# Fitting a nanobody to a Variovorax integrase

This site on an integrase from unclassified Variovorax poses a mixed chemical problem. Nonpolar side chains lie among charged and polar ones, across a helix and nearby loops. A binder must cover the greasy surfaces while leaving each polar group either a partner or access to water.

The binder is a 112-residue nanobody. All structures and binding effects described here are computed predictions, with no measurement behind them.

Target sequence: MDTLQARGNAPQAHDSVAVWFEPLLSERLSQAGFGTLKQLVRRINDAGMTWWYPVRGIGVRRAERVVQWLHEQQESTGMEVNLQSPRAQGRRHAP

Starting nanobody: EVQLVESGGGLVQAGGSLRLSCVASGIILGDGFMAWYRQPPGNERDWVATILGEIKNYADSVKGRFTVSRDNAKNTLYLQMNSLEPEDTATYYCWDLRNDIWGQGTLVTVSS

The predicted pose of the binder on its target:
């Protein structure tokens, strides 16, 4: 679980990632330019499931859990996670 | 060795239905991110649907007609395609993010 426990308030779009994610993860998200939940969701919706590539030291499994958590918080944040993969331009049978 | 193999394609009349399968070997798919893409004849590969755990998203052109699902016991990703249209004619591919692998594709032809 990459989120902080025992917070009494529901997550809000303008909240810092530091409020909701473990300190190391939140630092790396912020360093990559995703310092609020809104910025993070915007990145995910723009880049799809390769959104985490610029985030130093994060792997695919943690990136998946971040997306799943944000999806679970959609009601409180008012933000929908929309997972679109990057288009596979010019490929016939993948790499 | 890790492979994805699509099947279930074929010729179907407009308004018909098909279910595509993507069977994984050498890995367990689990709840990881997977996607369906399609490549219409003479065109580039387009995104169709994604699944991550219980999160499912669809291209606007297929919303309400296609459903992505996964059967972990069979290590298989599915694409249920209903109300097929000639514009759905394409080779369909599955993609697994965790291993960055694609299948070889299965051809779907929808006749009018």

Residues are numbered sequentially along each chain, without an antibody numbering scheme. Every mutation is in the binder, whose three variable loops are CDR1, CDR2 and CDR3. Each mutant is made from, and compared with, the best design so far, called the reference.

## CDR2 against the target's helix and loop

What happens when G53V adds a side chain in CDR2?

Result: The modelled interface is essentially unchanged, and the starting design remains the reference. Glycine only grazes target Q68, whereas valine rests against it. Binder L52 meanwhile loses its own contact with that glutamine, so one contact may simply replace another.

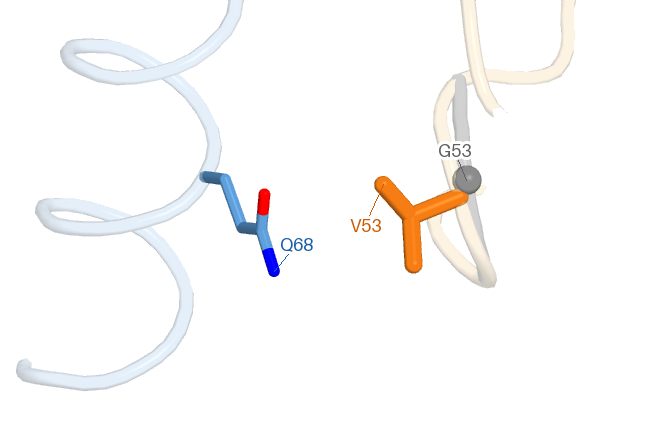
G53V beside target Q68, with the old residue in gray, the new in orange and target residues in blue. These views use one predicted model apiece and draw its polar contacts as dashes; the discussion ignores those that don't recur across predictions.

How does I55N, a polar substitution in CDR2, fare?

Result: The modelled interface deteriorates sharply, so isoleucine stays. It lies against target H71 and L83, while the asparagine mutant cannot be placed reliably on the target. An amide is probably a poor substitute for hydrocarbon on this patch.

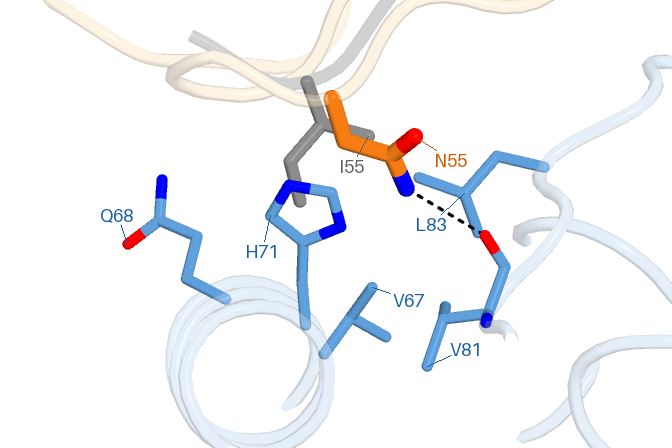
I55N with target V67, Q68, H71, V81 and L83.

What does shortening a CDR2 side chain with N57S do?

Result: The modelled interface improves, and this mutant becomes the reference. Like asparagine, serine hydrogen-bonds to target N82 and the backbone of target L83, though it gives up packing against the former. Elsewhere, binder A35 and T50 take over from binder L52 against target M49, and binder F33 gains packing with target E64. The smaller residue may let neighboring surfaces settle together.

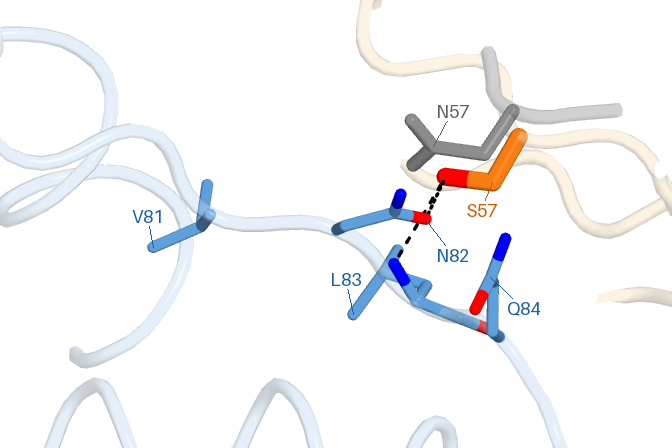
N57S with target V81, N82, L83 and Q84.

## CDR3 and CDR1 around target M49

What follows when L97F puts an aromatic ring in CDR3?

Result: The modelled interface deteriorates, and leucine is kept. Leucine touches target M49 and V60, and phenylalanine adds target W52 and Y53. However, the contacts just gained by binder F33, A35 and T50 disappear, suggesting that the ring is accommodated at their expense.

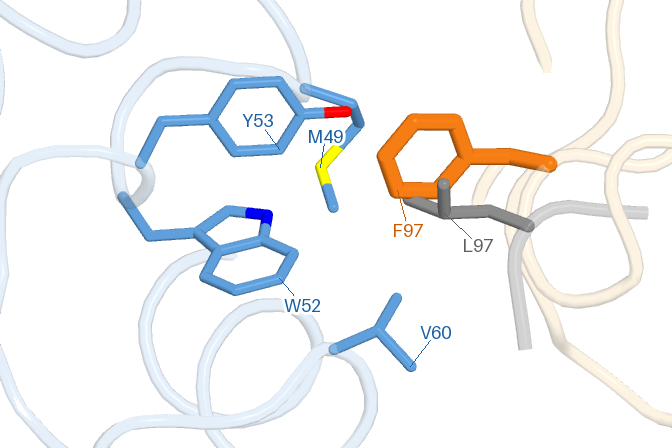
L97F among target M49, W52, Y53 and V60.

How do F33T in CDR1 and E54K in CDR2 act together?

Result: The pair improves the modelled interface, and both mutations carry forward. Threonine keeps phenylalanine's contact with target M49 and its backbone hydrogen bond to target E64. It trades packing against target E64 and L83 for a further hydrogen bond to the glutamate, a natural partner for a hydroxyl.

Neither residue at binder position 54 makes a lasting contact. The nanobody also shifts, separating binder I55 from target L83 and breaking the bond from binder S57 to target N82. Neither mutation can be credited alone.

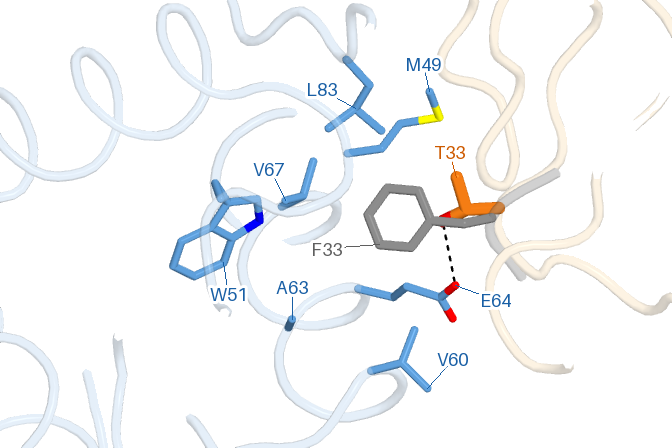
F33T with nearby target residues, including M49, E64 and L83.

What comes of T33Q, which exchanges that CDR1 hydroxyl for a longer amide?

Result: The modelled interface deteriorates severely, and threonine stays. Glutamine retains the contact with target M49 and the backbone bond to target E64, but lacks the second bond to that glutamate. Binder S57 regains its bond to target N82, evidently without compensating. Polarity alone seems insufficient here, with length and geometry also mattering.

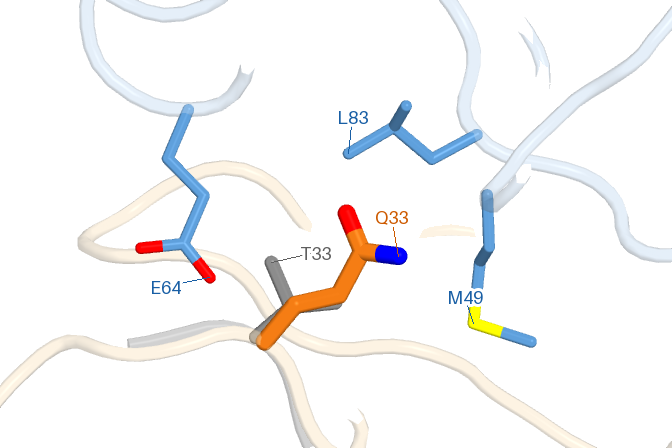
T33Q with target M49, E64 and L83.

## The patch around target H71 and its surroundings

What is the effect of I55L, which moves a branch point in CDR2?

Result: The modelled interface improves, making this mutant the reference. Isoleucine touches V67, Q68 and H71, all on the target helix. Leucine keeps target H71 and reaches V81 and L83 in the target loop, while binder S57 gains packing against target N82. Branching farther from the backbone appears to help the side chain span helix and loop.

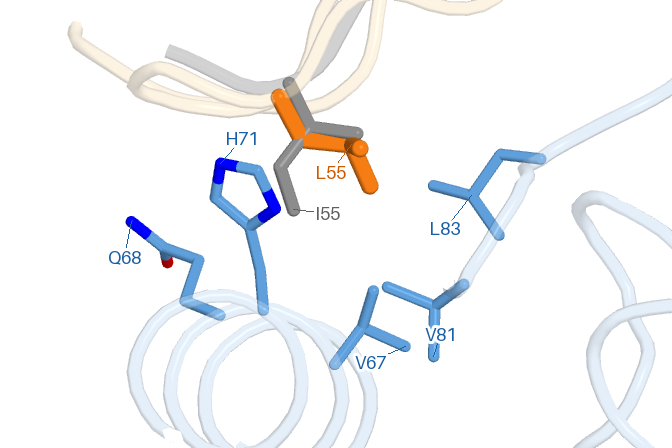
I55L with target V67, Q68, H71, V81 and L83.

What happens when G30D in CDR1 accompanies L55I in CDR2?

Result: Together they make the modelled interface deteriorate, and neither is kept. Binder position 30 has no persistent contact as glycine or aspartate. Isoleucine holds target H71 but exchanges target V81 and L83 for V67. Losing the loop contacts fits the preceding comparison, although the aspartate could also contribute.

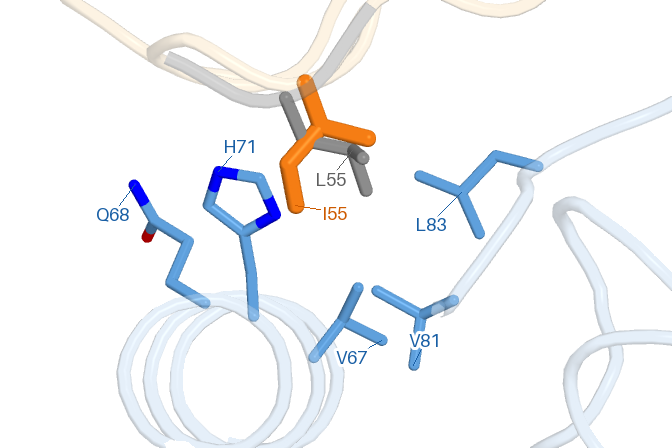
L55I with target V67, Q68, H71, V81 and L83.

And if T33F in CDR1 is paired with L55I?

Result: The deterioration of the modelled interface is large, and the reference stands. Phenylalanine adds packing against target E64 and L83 but forfeits threonine's extra hydrogen bond. Isoleucine gains target V67 and Q68 and loses V81. The lost bond is a plausible cost, but this comparison does not separate the two mutations.

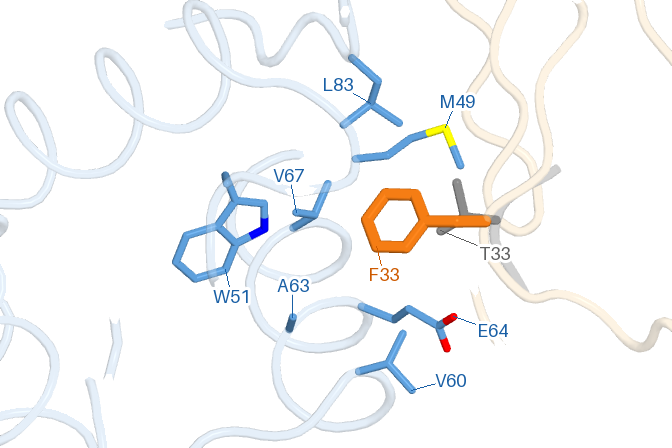
T33F with surrounding target residues, including M49, E64 and L83.

## CDR3 near target V60, R61 and E64

How does removing a CDR3 charge with R98Y play out?

Result: The modelled interface holds about level, and arginine is retained. Arginine touches target V60 and R61 and forms a salt bridge with target E64, whereas tyrosine keeps only the valine contact. Losing that attraction may be offset by relief from repulsion, since target R61 is also positive.

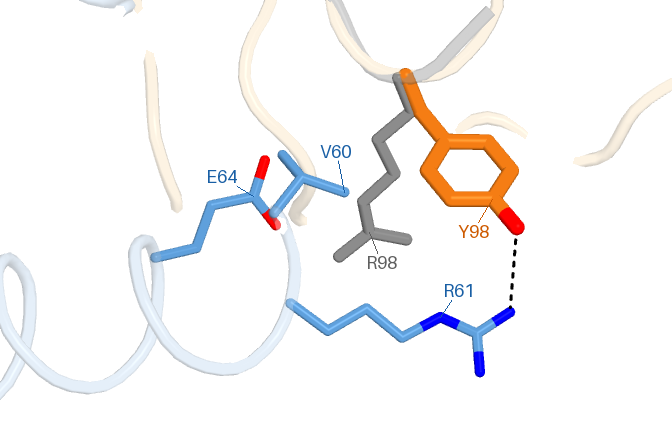
R98Y facing target V60, R61 and E64.

What does L97E, an acidic substitution next door, bring?

Result: The modelled interface deteriorates steeply, so leucine stays. Both side chains touch target V60, but glutamate brings a negative charge close to target E64. Repulsion, along with the cost of holding a carboxylate against a nonpolar surface, is the likely explanation.

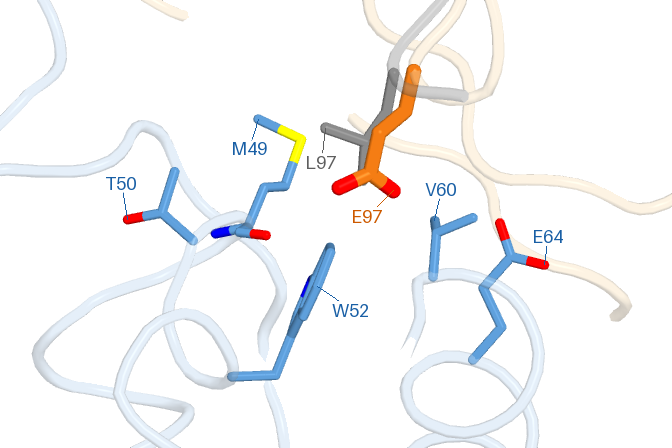
L97E with target M49, T50, W52, V60 and E64.

How does the site respond to R98H in CDR3?

Result: Little changes for the modelled interface, and the reference keeps arginine. Histidine lies against target V60, R61 and E64 and hydrogen-bonds to both charged residues, as suits a ring that can donate and accept. These bonds seem worth about as much as arginine's mixture of attraction and repulsion.

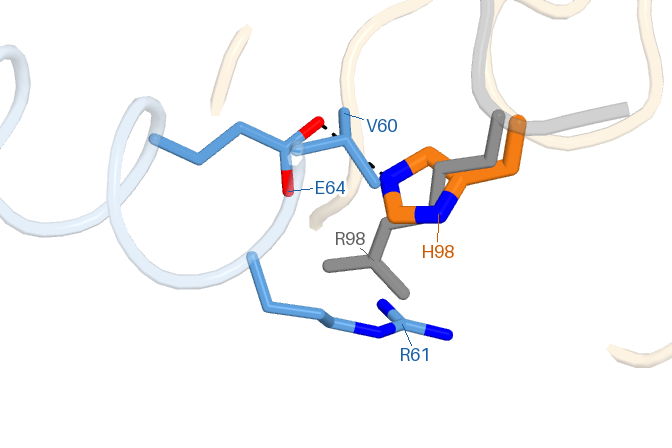
R98H facing target V60, R61 and E64.

What does L97F do in the present reference, which carries F33T, E54K and I55L?

Result: This time the modelled interface is comparable, and the mutation is not adopted. Leucine now touches only target V60, and the ring adds target M49, T50 and W52. In exchange, binder T50 loses target M49 and binder L55 loses target L83. The same mutation was harmful earlier, so its cost appears to depend on the surrounding sequence.

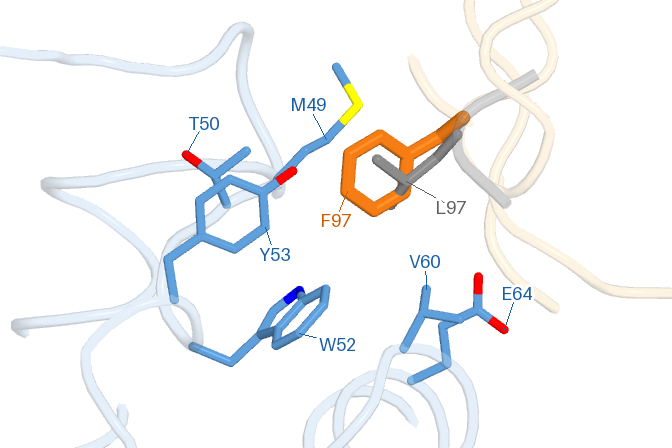
L97F with target M49, T50, W52, Y53, V60 and E64.

## CDR2 around target V67 and L83

What happens when L55F enlarges the CDR2 residue between target helix and loop?

Result: The modelled interface deteriorates greatly, and leucine remains. Phenylalanine preserves the contacts with target H71, V81 and L83 and adds V67. Binder W47 gains target L83, while binder S57 loses its packing against target N82. These contacts do not explain so large a decline, though the ring may fit awkwardly.

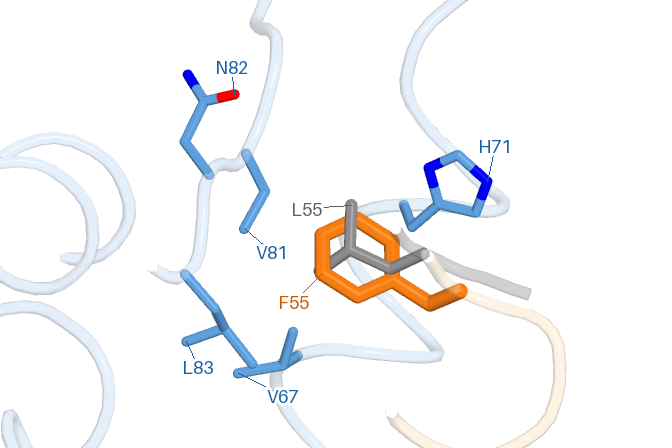
L55F with target V67, H71, V81, N82 and L83.

How does a mutant combining L52G in CDR2 and D100P in CDR3 fare?

Result: The modelled interface deteriorates drastically, and both mutations are dropped. No dependable binding arrangement emerges. Glycine removes a side chain that touches target E64, V67, Q68 and L83. Binder D100 has no stable target contact, but proline could reshape its loop, so either mutation might be responsible.

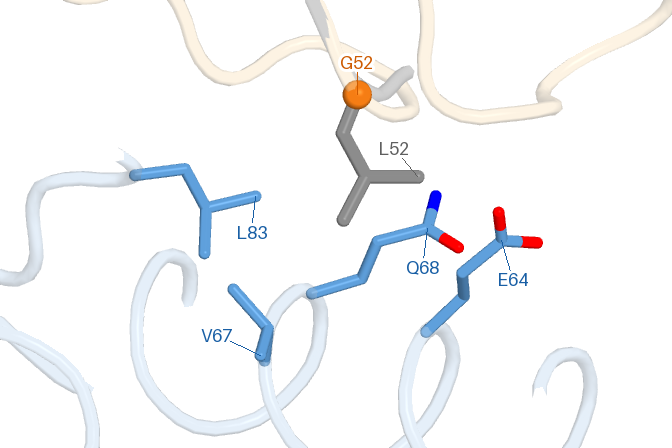
L52G, overlaid on the earlier design's pose, with target E64, V67, Q68 and L83.

What about L52M, with its flexible, unbranched side chain?

Result: The modelled interface stays much the same, and leucine is kept. Methionine covers target E64, V67, Q68 and L83 just as leucine does, and binder S57 recovers a hydrogen bond to target N82. A nonpolar residue of similar volume apparently serves equally well.

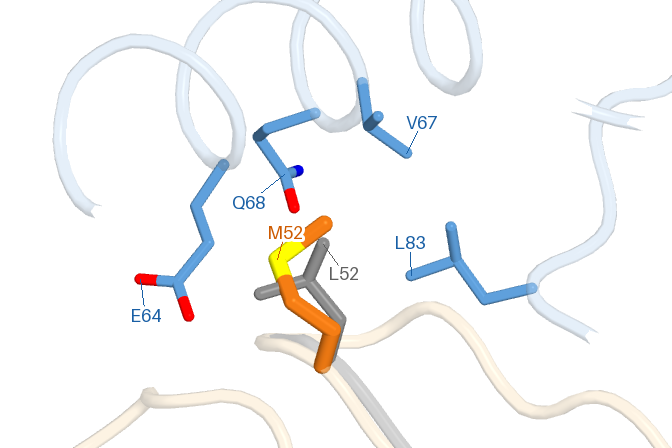
L52M against target E64, V67, Q68 and L83.

What follows from making G53N and L55Y together in CDR2?

Result: A large deterioration of the modelled interface follows, leaving the reference in place. Asparagine packs against and hydrogen-bonds to target Q68, which glycine scarcely reaches. The nanobody shifts, however, and tyrosine keeps target H71 while losing V81 and L83. The L55F mutant makes the ring a suspect, without clearing the asparagine.

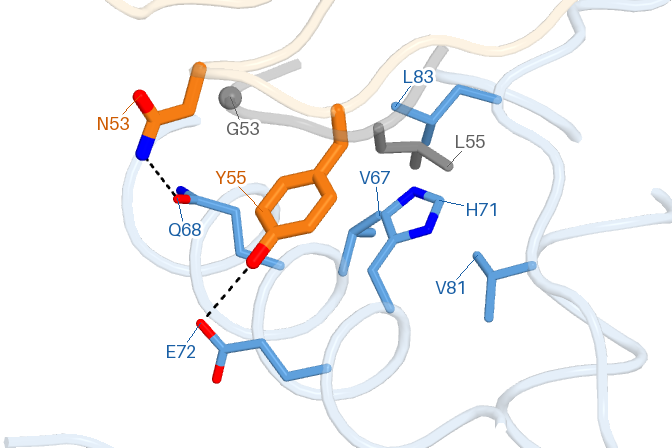
L55Y and G53N with target V67, Q68, H71, E72, V81 and L83.

What does adding a methyl group through S57T do in CDR2?

Result: The modelled interface is about as good as before, and serine stays. Both residues rest against target N82 and L83 and hydrogen-bond to the latter's backbone. The shared hydroxyl probably does the same job, with room beside it for the methyl.

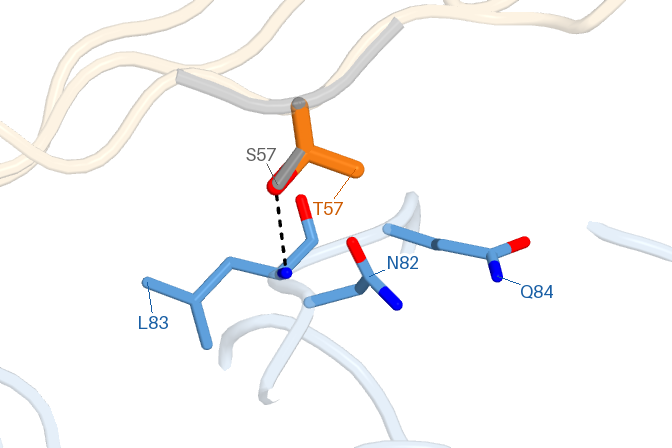
S57T beside target N82, L83 and Q84.

How do the CDR2 mutations L52F and K54I work in combination?

Result: The modelled interface deteriorates sharply, and neither carries forward. Phenylalanine touches the same target residues as leucine, and isoleucine settles against target H71, which lysine only brushes. Binder S57 loses its packing with target N82. Crowding is possible, but the contacts neither account for the size of the decline nor single out a mutation.

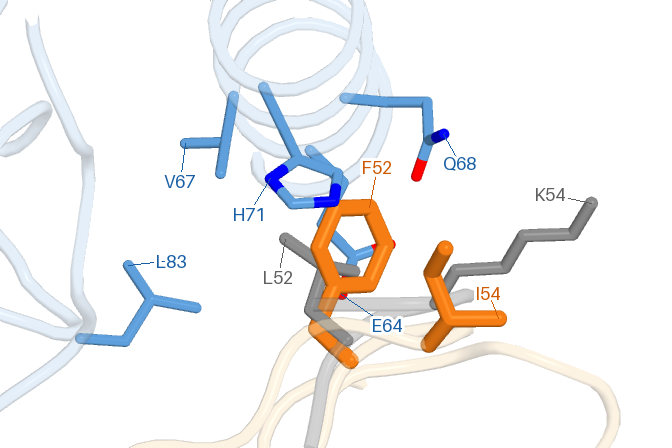
L52F and K54I with target E64, V67, Q68, H71 and L83.

## The whole interface

The best design carries F33T, E54K, I55L and N57S. Its modelled interface improves greatly on the starting one and is predicted with confidence.

Final nanobody: EVQLVESGGGLVQAGGSLRLSCVASGIILGDGTMAWYRQPPGNERDWVATILGKLKSYADSVKGRFTVSRDNAKNTLYLQMNSLEPEDTATYYCWDLRNDIWGQGTLVTVSS

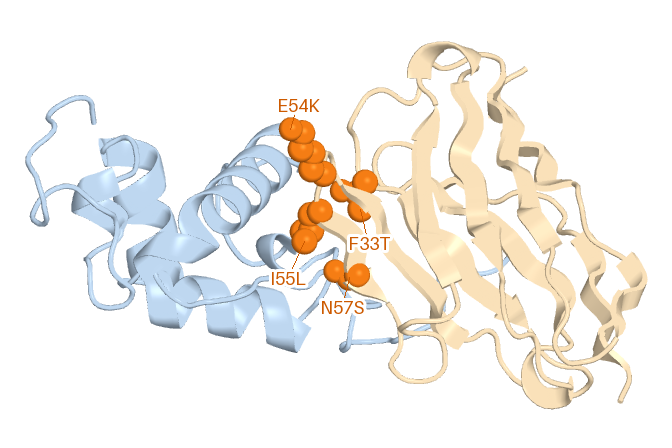
The final complex, with the target in pale blue, the binder in pale orange and side chains that differ from the start as orange spheres.

The predictions favor medium-sized nonpolar side chains where CDR2 spans the target's helix and loop. Binder position 52 takes leucine or methionine against target V67 and L83. Position 55 prefers leucine, which reaches target H71, V81 and L83.

Beside these, the favored designs have short hydroxyl side chains. Serine or threonine at binder position 57 bonds to the backbone of target L83, and threonine at position 33 bonds to target E64 while touching target M49. Binder A35, Y37, T50 and W95 also surround that methionine, and binder R45, W47 and W102 meet target loop residues, though none of these is tested by mutation.

In CDR3, leucine at binder position 97 is the dependable choice against target V60, while position 98 accepts arginine, histidine or tyrosine. The predictions argue against a negative charge at binder position 97, glutamine at 33, and asparagine or an aromatic ring at 55. Glycine and phenylalanine at 52 are also suspect, although each appears only alongside another mutation. Overall, the models favor side chains matched in size and polarity to their patch over ones that merely touch more of the target.